Biochemist: The site on this type II toxin-antitoxin RelE/ParE family toxin from Sphingomonas mixes greasy side chains with acids and bases, across helices and strands. How does a minibinder cover the former while accommodating both kinds of charge?

The target sequence is MKDIRWAKLATDDVEAIERWYRGVDQELAAKMLDRIVSSTRLLSDHALAGPIELYGTRRKRRVAGTPYNLFYRVTGDHVRVLRVLHHAQDQSRR

The starting binder is MSEEERRRREERAKRARPFMAVLALQKRFDRVEASGGSASSEEELRSIIREIEEEMERARSEGVDVSFLENLLEQVKTRLAAVLARQ

Structure prediction before any mutation:
């Protein structure tokens, strides 16, 4: 439905996540990426379901089964993924 | 250890590859967008398109969804068309 676009910081976040988990276990890295992909595809259909953060138009959606959140913004015809952060980083980077 | 687990592991790896390619190619496309359009932009845009198409062919041969690659391909082709129209 809506196109997905990736901000540079979001691409850096995912690449860092992949690198971190690949250093531990290549299979775990693939699982994490698969969950990020699945959650991102849901944004095409359900972007407005995620709660708006208190201080802006940025929305947050948990990546199911992981400690990560997708942070994104919805515009007319696309969703821009802004960041993919571990929930602990989320708190420190308000 | 089981053959089912090994197969699932391989299938997840197959899905991960085109997604990581999309992210890398998005960054290359963003760099071209920031550079303001030139003759070298046309060649880089054509190169990005070729790489997207190669990744799509590989993903399709493995039965993997190509929708992220298709989405990016459309964006890059639209930009190339705009660059060519100014020539």

Structural biologist: Mainly with its first and third helices. All structures and binding outcomes here are predictions from modelled complexes, not measurements. Each mutant is compared with the template, the best design so far.

Biochemist: What about K to R at position 27, in the first helix?

Structural biologist: K27 rests on target T11 and forms salt bridges with D12 and E15. The replacement is predicted to diminish binding. Arginine keeps the bridges, but leaves T11 and brings its charge near target K8, which may repel it.

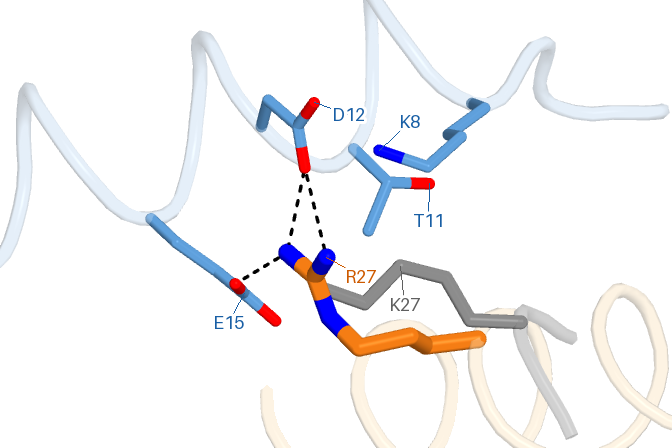
K to R at position 27 beside target K8, T11, D12 and E15, with the old side chain gray, the new one orange and target residues blue. In every panel, a dashed line is a polar contact in that particular model; the description keeps to bonds found in a majority of the models.

Biochemist: And Q to W at position 75, in the third helix?

Structural biologist: Q75 lies against target R5. The mutant scores about level with the template, which stays. The ring settles on target H78 instead, and binder N71 loses a backbone hydrogen bond to target I4, so gains and losses may cancel.

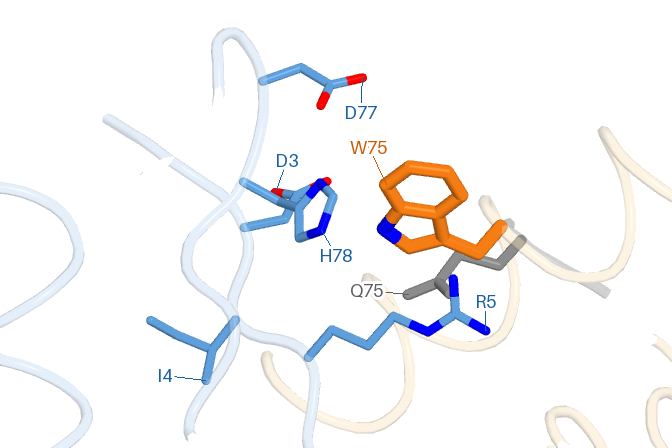
Q to W at position 75, with target R5, I4 and H78.

Biochemist: How does Q to E at position 26 fare?

Structural biologist: Q26 touches target W6. Glutamate is predicted to be tolerated, without benefit, and is not kept. It retains W6 and adds a salt bridge to target R5, perhaps only repaying the cost of shedding water from the charges.

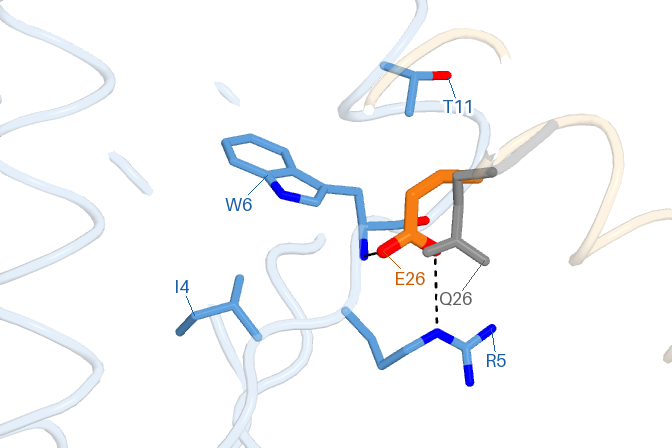
Q to E at position 26, with target R5 and W6.

Biochemist: Take R to S at position 9, R to A at 15 and N to L at 71 together.

Structural biologist: R9 and R15 pair with target E27 and D34 respectively, while N71 touches target D3 and bonds to the I4 backbone. The modelled interaction gets weaker. S9 hydrogen-bonds to E27, A15 has no steady partner, and L71 shifts to target M1. Binder R12 also loses its bridge to E27. Lost charge pairing is a plausible cause, though no single replacement can be blamed.

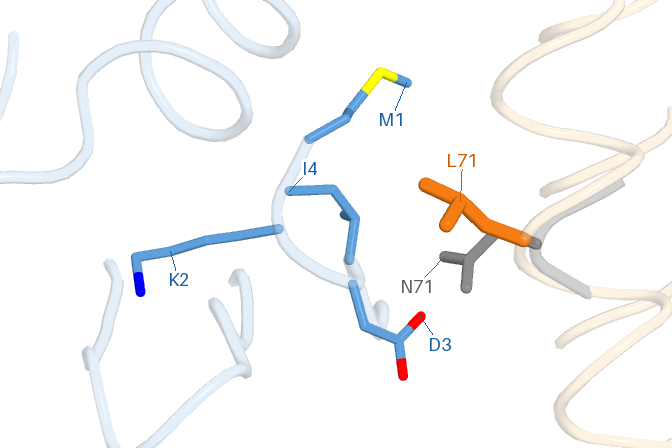
N to L at position 71, with target M1, D3 and I4.

Biochemist: What of M to I at position 20, K to M at 27 and D to P at 30?

Structural biologist: M20 nestles against target E15, E18 and L33, K27 bridges D12 and E15, and D30 only grazes W6. This mutant scores far below the template, with no reliable placement on the target. Branching at 20, lost charge at 27 or a proline disrupting the helix could each contribute.

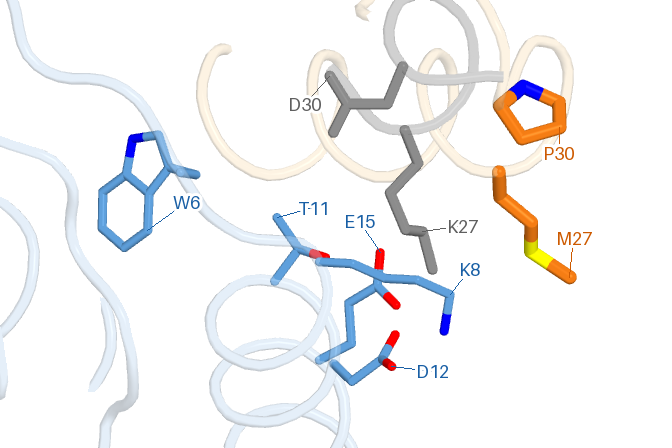
K to M at position 27 and D to P at 30, laid onto the template's pose near target W6, D12 and E15.

Biochemist: Suppose we make R to E at position 12.

Structural biologist: R12 bridges target E27 and lies along A30 and the like-charged K31. The reversal is predicted to be damaging. E12 still touches K31, but gives up the bridge and approaches target D34. The acids on this stretch apparently matter more than its lysine.

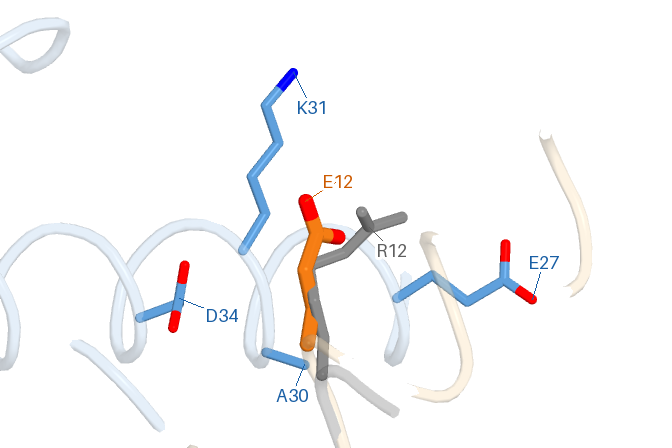
R to E at position 12, with target E27, A30, K31 and D34.

Biochemist: Next, A to L at position 13, K to L at 27 and D to N at 65?

Structural biologist: A13 has no lasting target contact, K27 pairs with D12 and E15, and D65, in a loop, pairs with target R41. The combination badly underperforms in silico, and its pose is uncertain. Removing charges from both pairings may be responsible, but their shares cannot be separated.

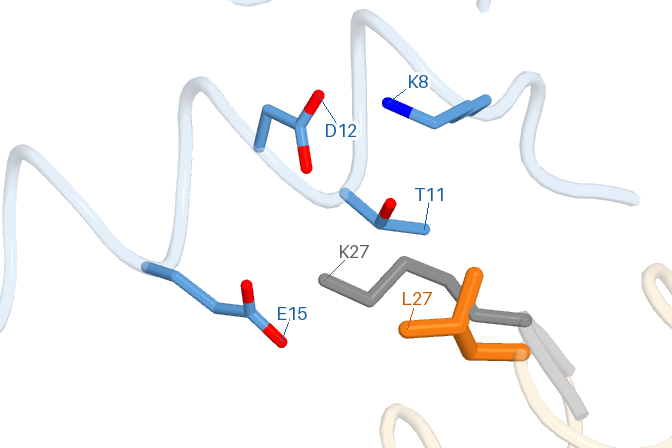
K to L at position 27, laid onto the template's pose near target T11, D12 and E15.

Biochemist: And K to F at position 27 alone?

Structural biologist: The lysine, again, sits on target T11 and reaches D12 and E15. Predicted binding falls sharply, with no dependable pose. A ring cannot compensate those acids. Along with the arginine result, this suggests a need for both positive charge and a slim side chain.

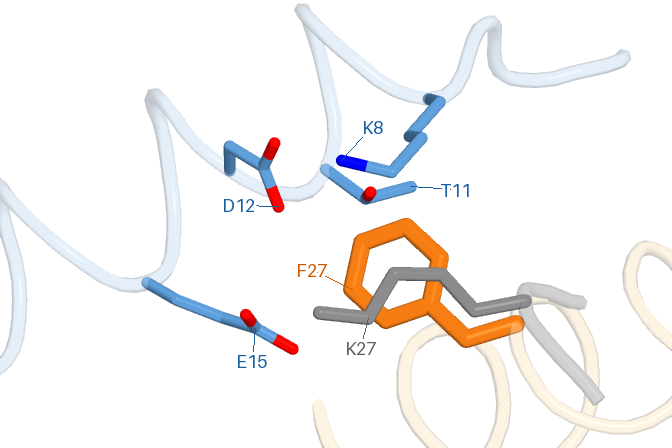
K to F at position 27, laid onto the template's pose near target K8, T11, D12 and E15.

Biochemist: What does M to V at position 20 do?

Structural biologist: M20 stretches between target L33 and the side chains of E15 and E18. Valine is predicted to be severely damaging, leaving no trustworthy complex. It is short, branched and less comfortable in a helix, so it probably cannot fill that space.

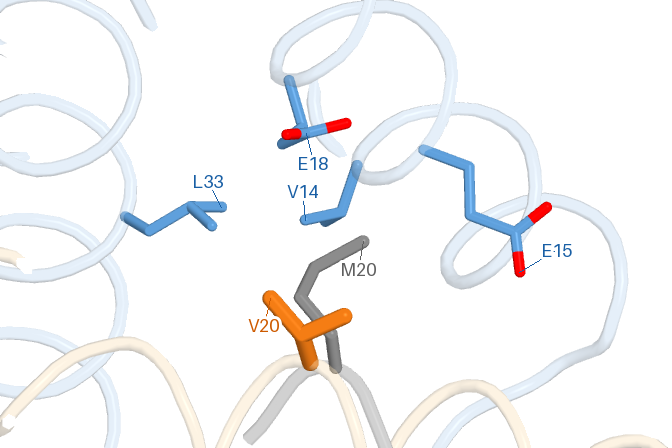
M to V at position 20, with target V14, E15, E18 and L33.

Biochemist: Next door, F to Q at position 19?

Structural biologist: F19 sits among target W6, L33, I36 and V37. The modelled interaction gets much weaker, and the binder finds no convincing position. A polar amide is presumably a poor substitute for a ring in that hydrophobic pocket.

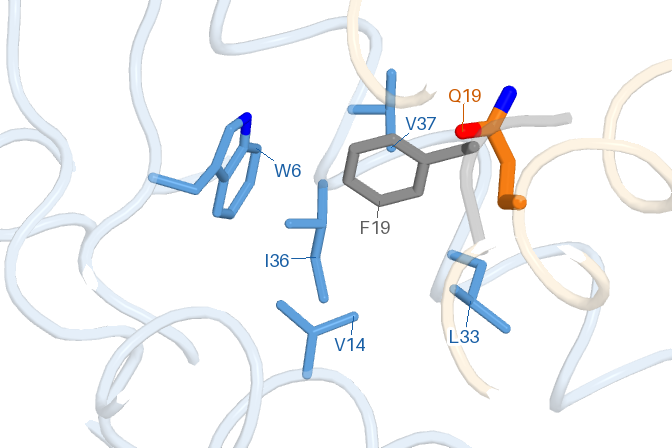
F to Q at position 19, with target W6, L33, I36 and V37.

Biochemist: Consider R to M at position 9, F to Y at 19 and N to K at 71.

Structural biologist: R9 pairs with target E27, F19 occupies the pocket, and N71 meets target D3 and I4. Together they score far below the template, without a credible pose. Burying tyrosine's hydroxyl could be costly, but the other replacements cloud that inference.

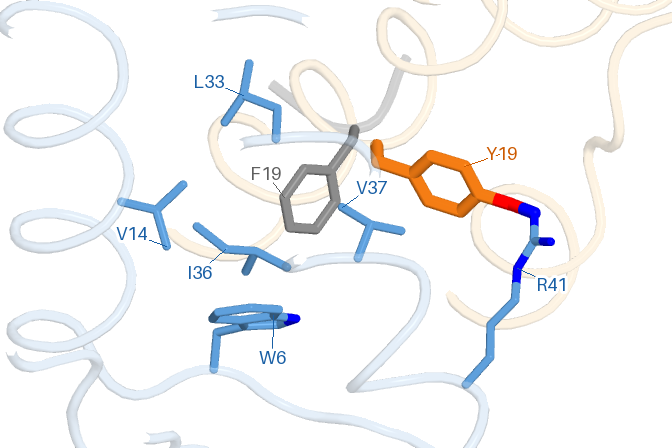
F to Y at position 19, with target W6, V14, L33 and V37.

Biochemist: How about S to D at position 67?

Structural biologist: S67 hydrogen-bonds to target R41. Predicted binding is essentially unchanged, so serine stays. Aspartate makes a salt bridge there, which may add little because R41 already pairs with binder D65.

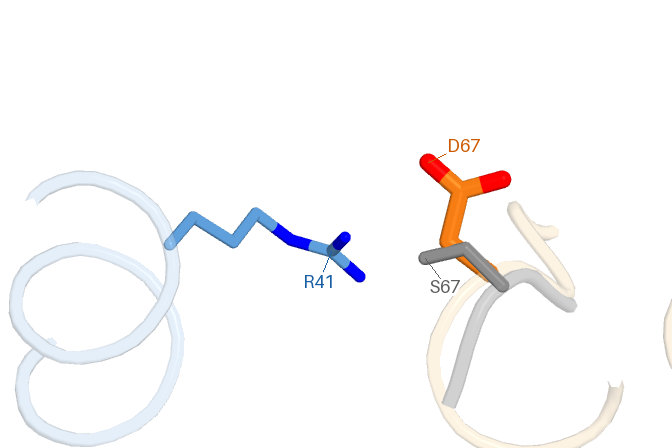
S to D at position 67, with target R41.

Biochemist: And M to F at position 20?

Structural biologist: Methionine lies against target E15, E18 and L33. The mutant underperforms heavily in silico and cannot be placed with confidence. Since valine also suffers, hydrophobicity alone seems insufficient; the site may require a long, flexible, unbranched chain.

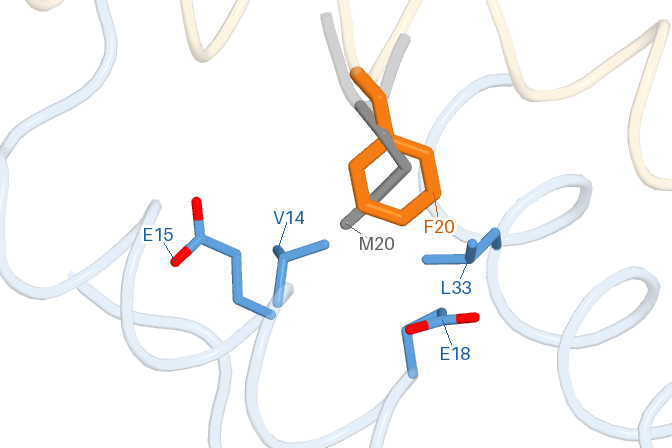
M to F at position 20, with target E15, E18 and L33.

Biochemist: What happens with F to L at position 19?

Structural biologist: The ring contacts target W6, L33, I36 and V37. Leucine is predicted to diminish binding, though less than glutamine. It keeps W6 and V37 but loses L33 and I36, suggesting suitable chemistry with too little bulk.

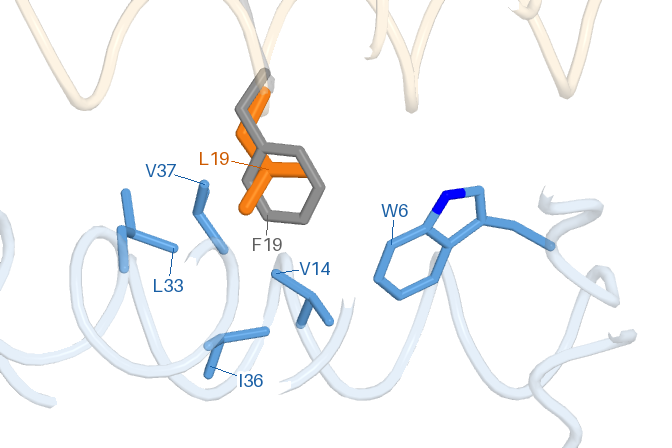
F to L at position 19, with target W6, L33, I36 and V37.

Biochemist: Then R to Y at position 15?

Structural biologist: R15 forms a salt bridge with target D34. Tyrosine scores far below it, and no reliable pose emerges. The lost charge probably matters, but the earlier mutant containing alanine here suffers less, so the ring may also fit poorly.

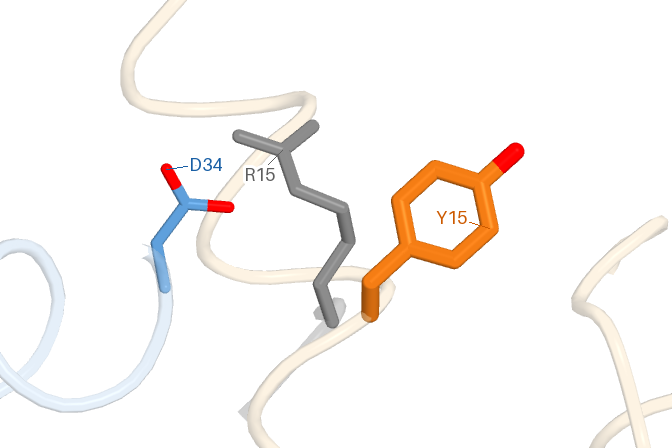
R to Y at position 15, with target D34.

Biochemist: What about A to K at position 16?

Structural biologist: A16 just brushes target L33. The replacement is predicted to be advantageous, and this mutant becomes the template. Lysine lays its hydrocarbon stem against L33 and bridges target E18, apparently outweighing the nearby positive charge of target R22.

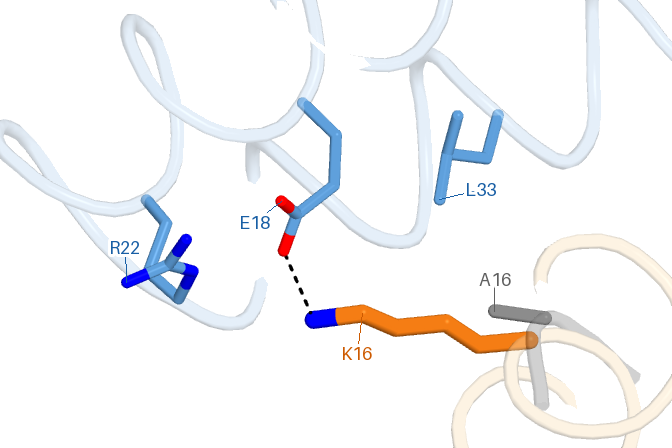
A to K at position 16, with target E18, R22 and L33.

Biochemist: On that template, R to Y at position 9, R to L at 12 and K to L at 16?

Structural biologist: R9 rests on target E27, R12 bridges it, and K16 pairs with E18. The modelled interaction gets far weaker. The new side chains all pack around target A30, and binder R8 picks up E27, but the bridges from 12 and 16 vanish and M20 slips off E15 and E18. Nonpolar packing seems unable to replace this set of charges.

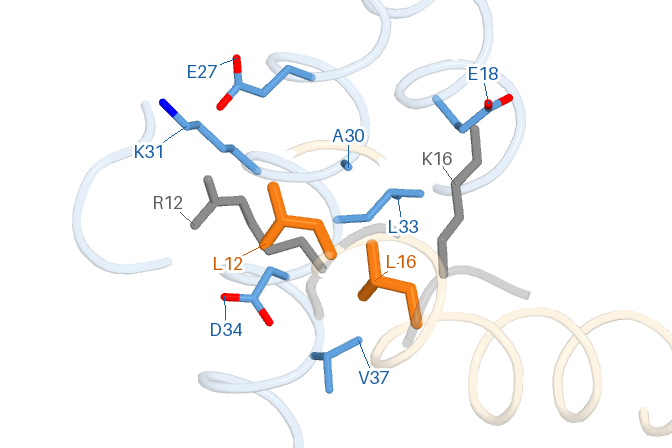
R to L at position 12 and K to L at 16, with target E18, E27, A30, L33 and D34.

Biochemist: And N to D at position 71, E to R at 74 and Q to W at 75?

Structural biologist: N71 touches target D3 and bonds to the I4 backbone, E74 sits near the like-charged D3, and Q75 hydrogen-bonds to R5. The trio is predicted to boost binding greatly and becomes the template. D71 keeps the backbone bond and bridges target R41, despite lying near D3. R74 turns repulsion from D3 into a salt bridge, and W75 packs against R5. Better charge matching is a likely reason, but credit belongs to the set; tryptophan alone made little difference on the earlier template.

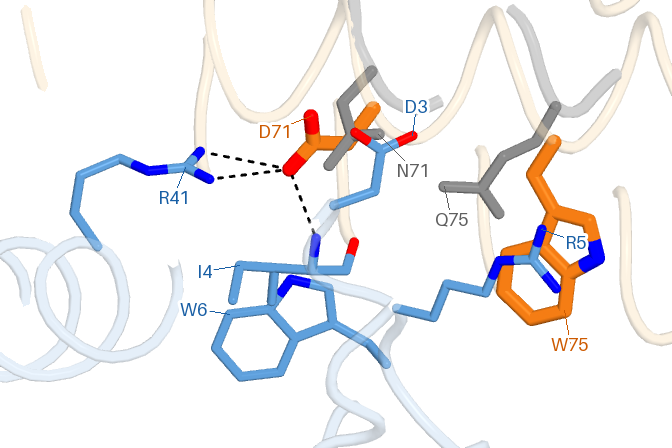
N to D at position 71 and Q to W at 75, with target D3, I4, R5 and R41.

Biochemist: What follows from M to L at position 20, Q to E at 26 and F to A at 29?

Structural biologist: M20 now contacts target E18 and L33, Q26 touches W6 and T11, and F29 has no regular target partner. The mutant scores far below the template, with its pose unresolved. Glutamate was tolerated earlier, so suspicion falls on losing methionine or on F29 supporting the binder's own fold, though neither is isolated here.

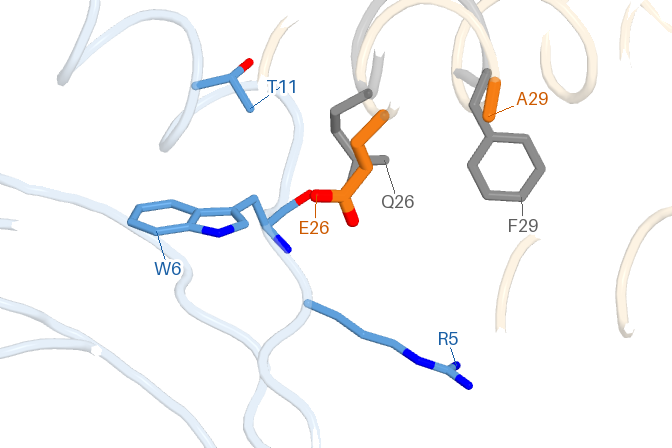
Q to E at position 26 and F to A at 29, laid onto the template's pose near target R5, W6 and T11.

Biochemist: Which design comes out best overall?

Structural biologist: The one carrying A to K at position 16, N to D at 71, E to R at 74 and Q to W at 75. It far outperforms the start in silico, with a confidently modelled interface.

Its sequence is MSEEERRRREERAKRKRPFMAVLALQKRFDRVEASGGSASSEEELRSIIREIEEEMERARSEGVDVSFLEDLLRWVKTRLAAVLARQ

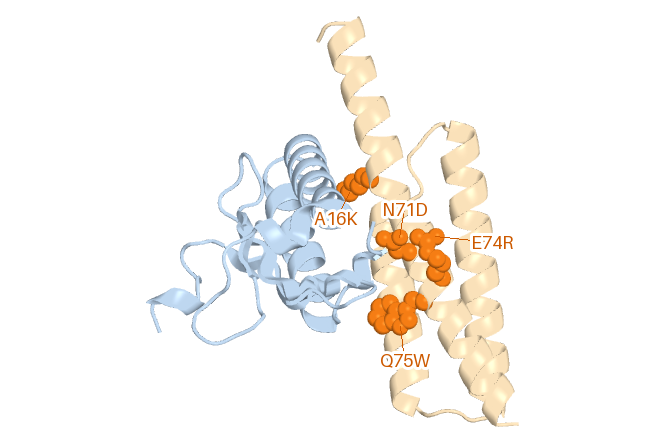
The whole final complex, with the target pale blue, the binder pale orange and side chains that differ from the start as orange spheres.

Biochemist: So what does this target want from a binder?

Structural biologist: The predictions favor a closely fitted hydrophobic centre: phenylalanine at binder position 19 against target W6, V14, L33 and V37, and methionine at 20 against E18 and L33. Binder L23 and F68 extend that packing, though neither is varied.

Around it, they favor positive side chains facing the target's acids: R12 to E27, R15 to D34, K16 to E18, and K27 to D12 and E15. On the third helix they favor D71, R74 and W75 as a group, meeting target R41, D3 and R5 and keeping the bond to the I4 backbone.

They argue against a smaller or polar residue at 19, a branched or aromatic one at 20, arginine at 27, and trading the first helix's interface charges for nonpolar bulk or acids. An extra salt bridge is no guarantee, since those from 26 and 67 bring no predicted gain.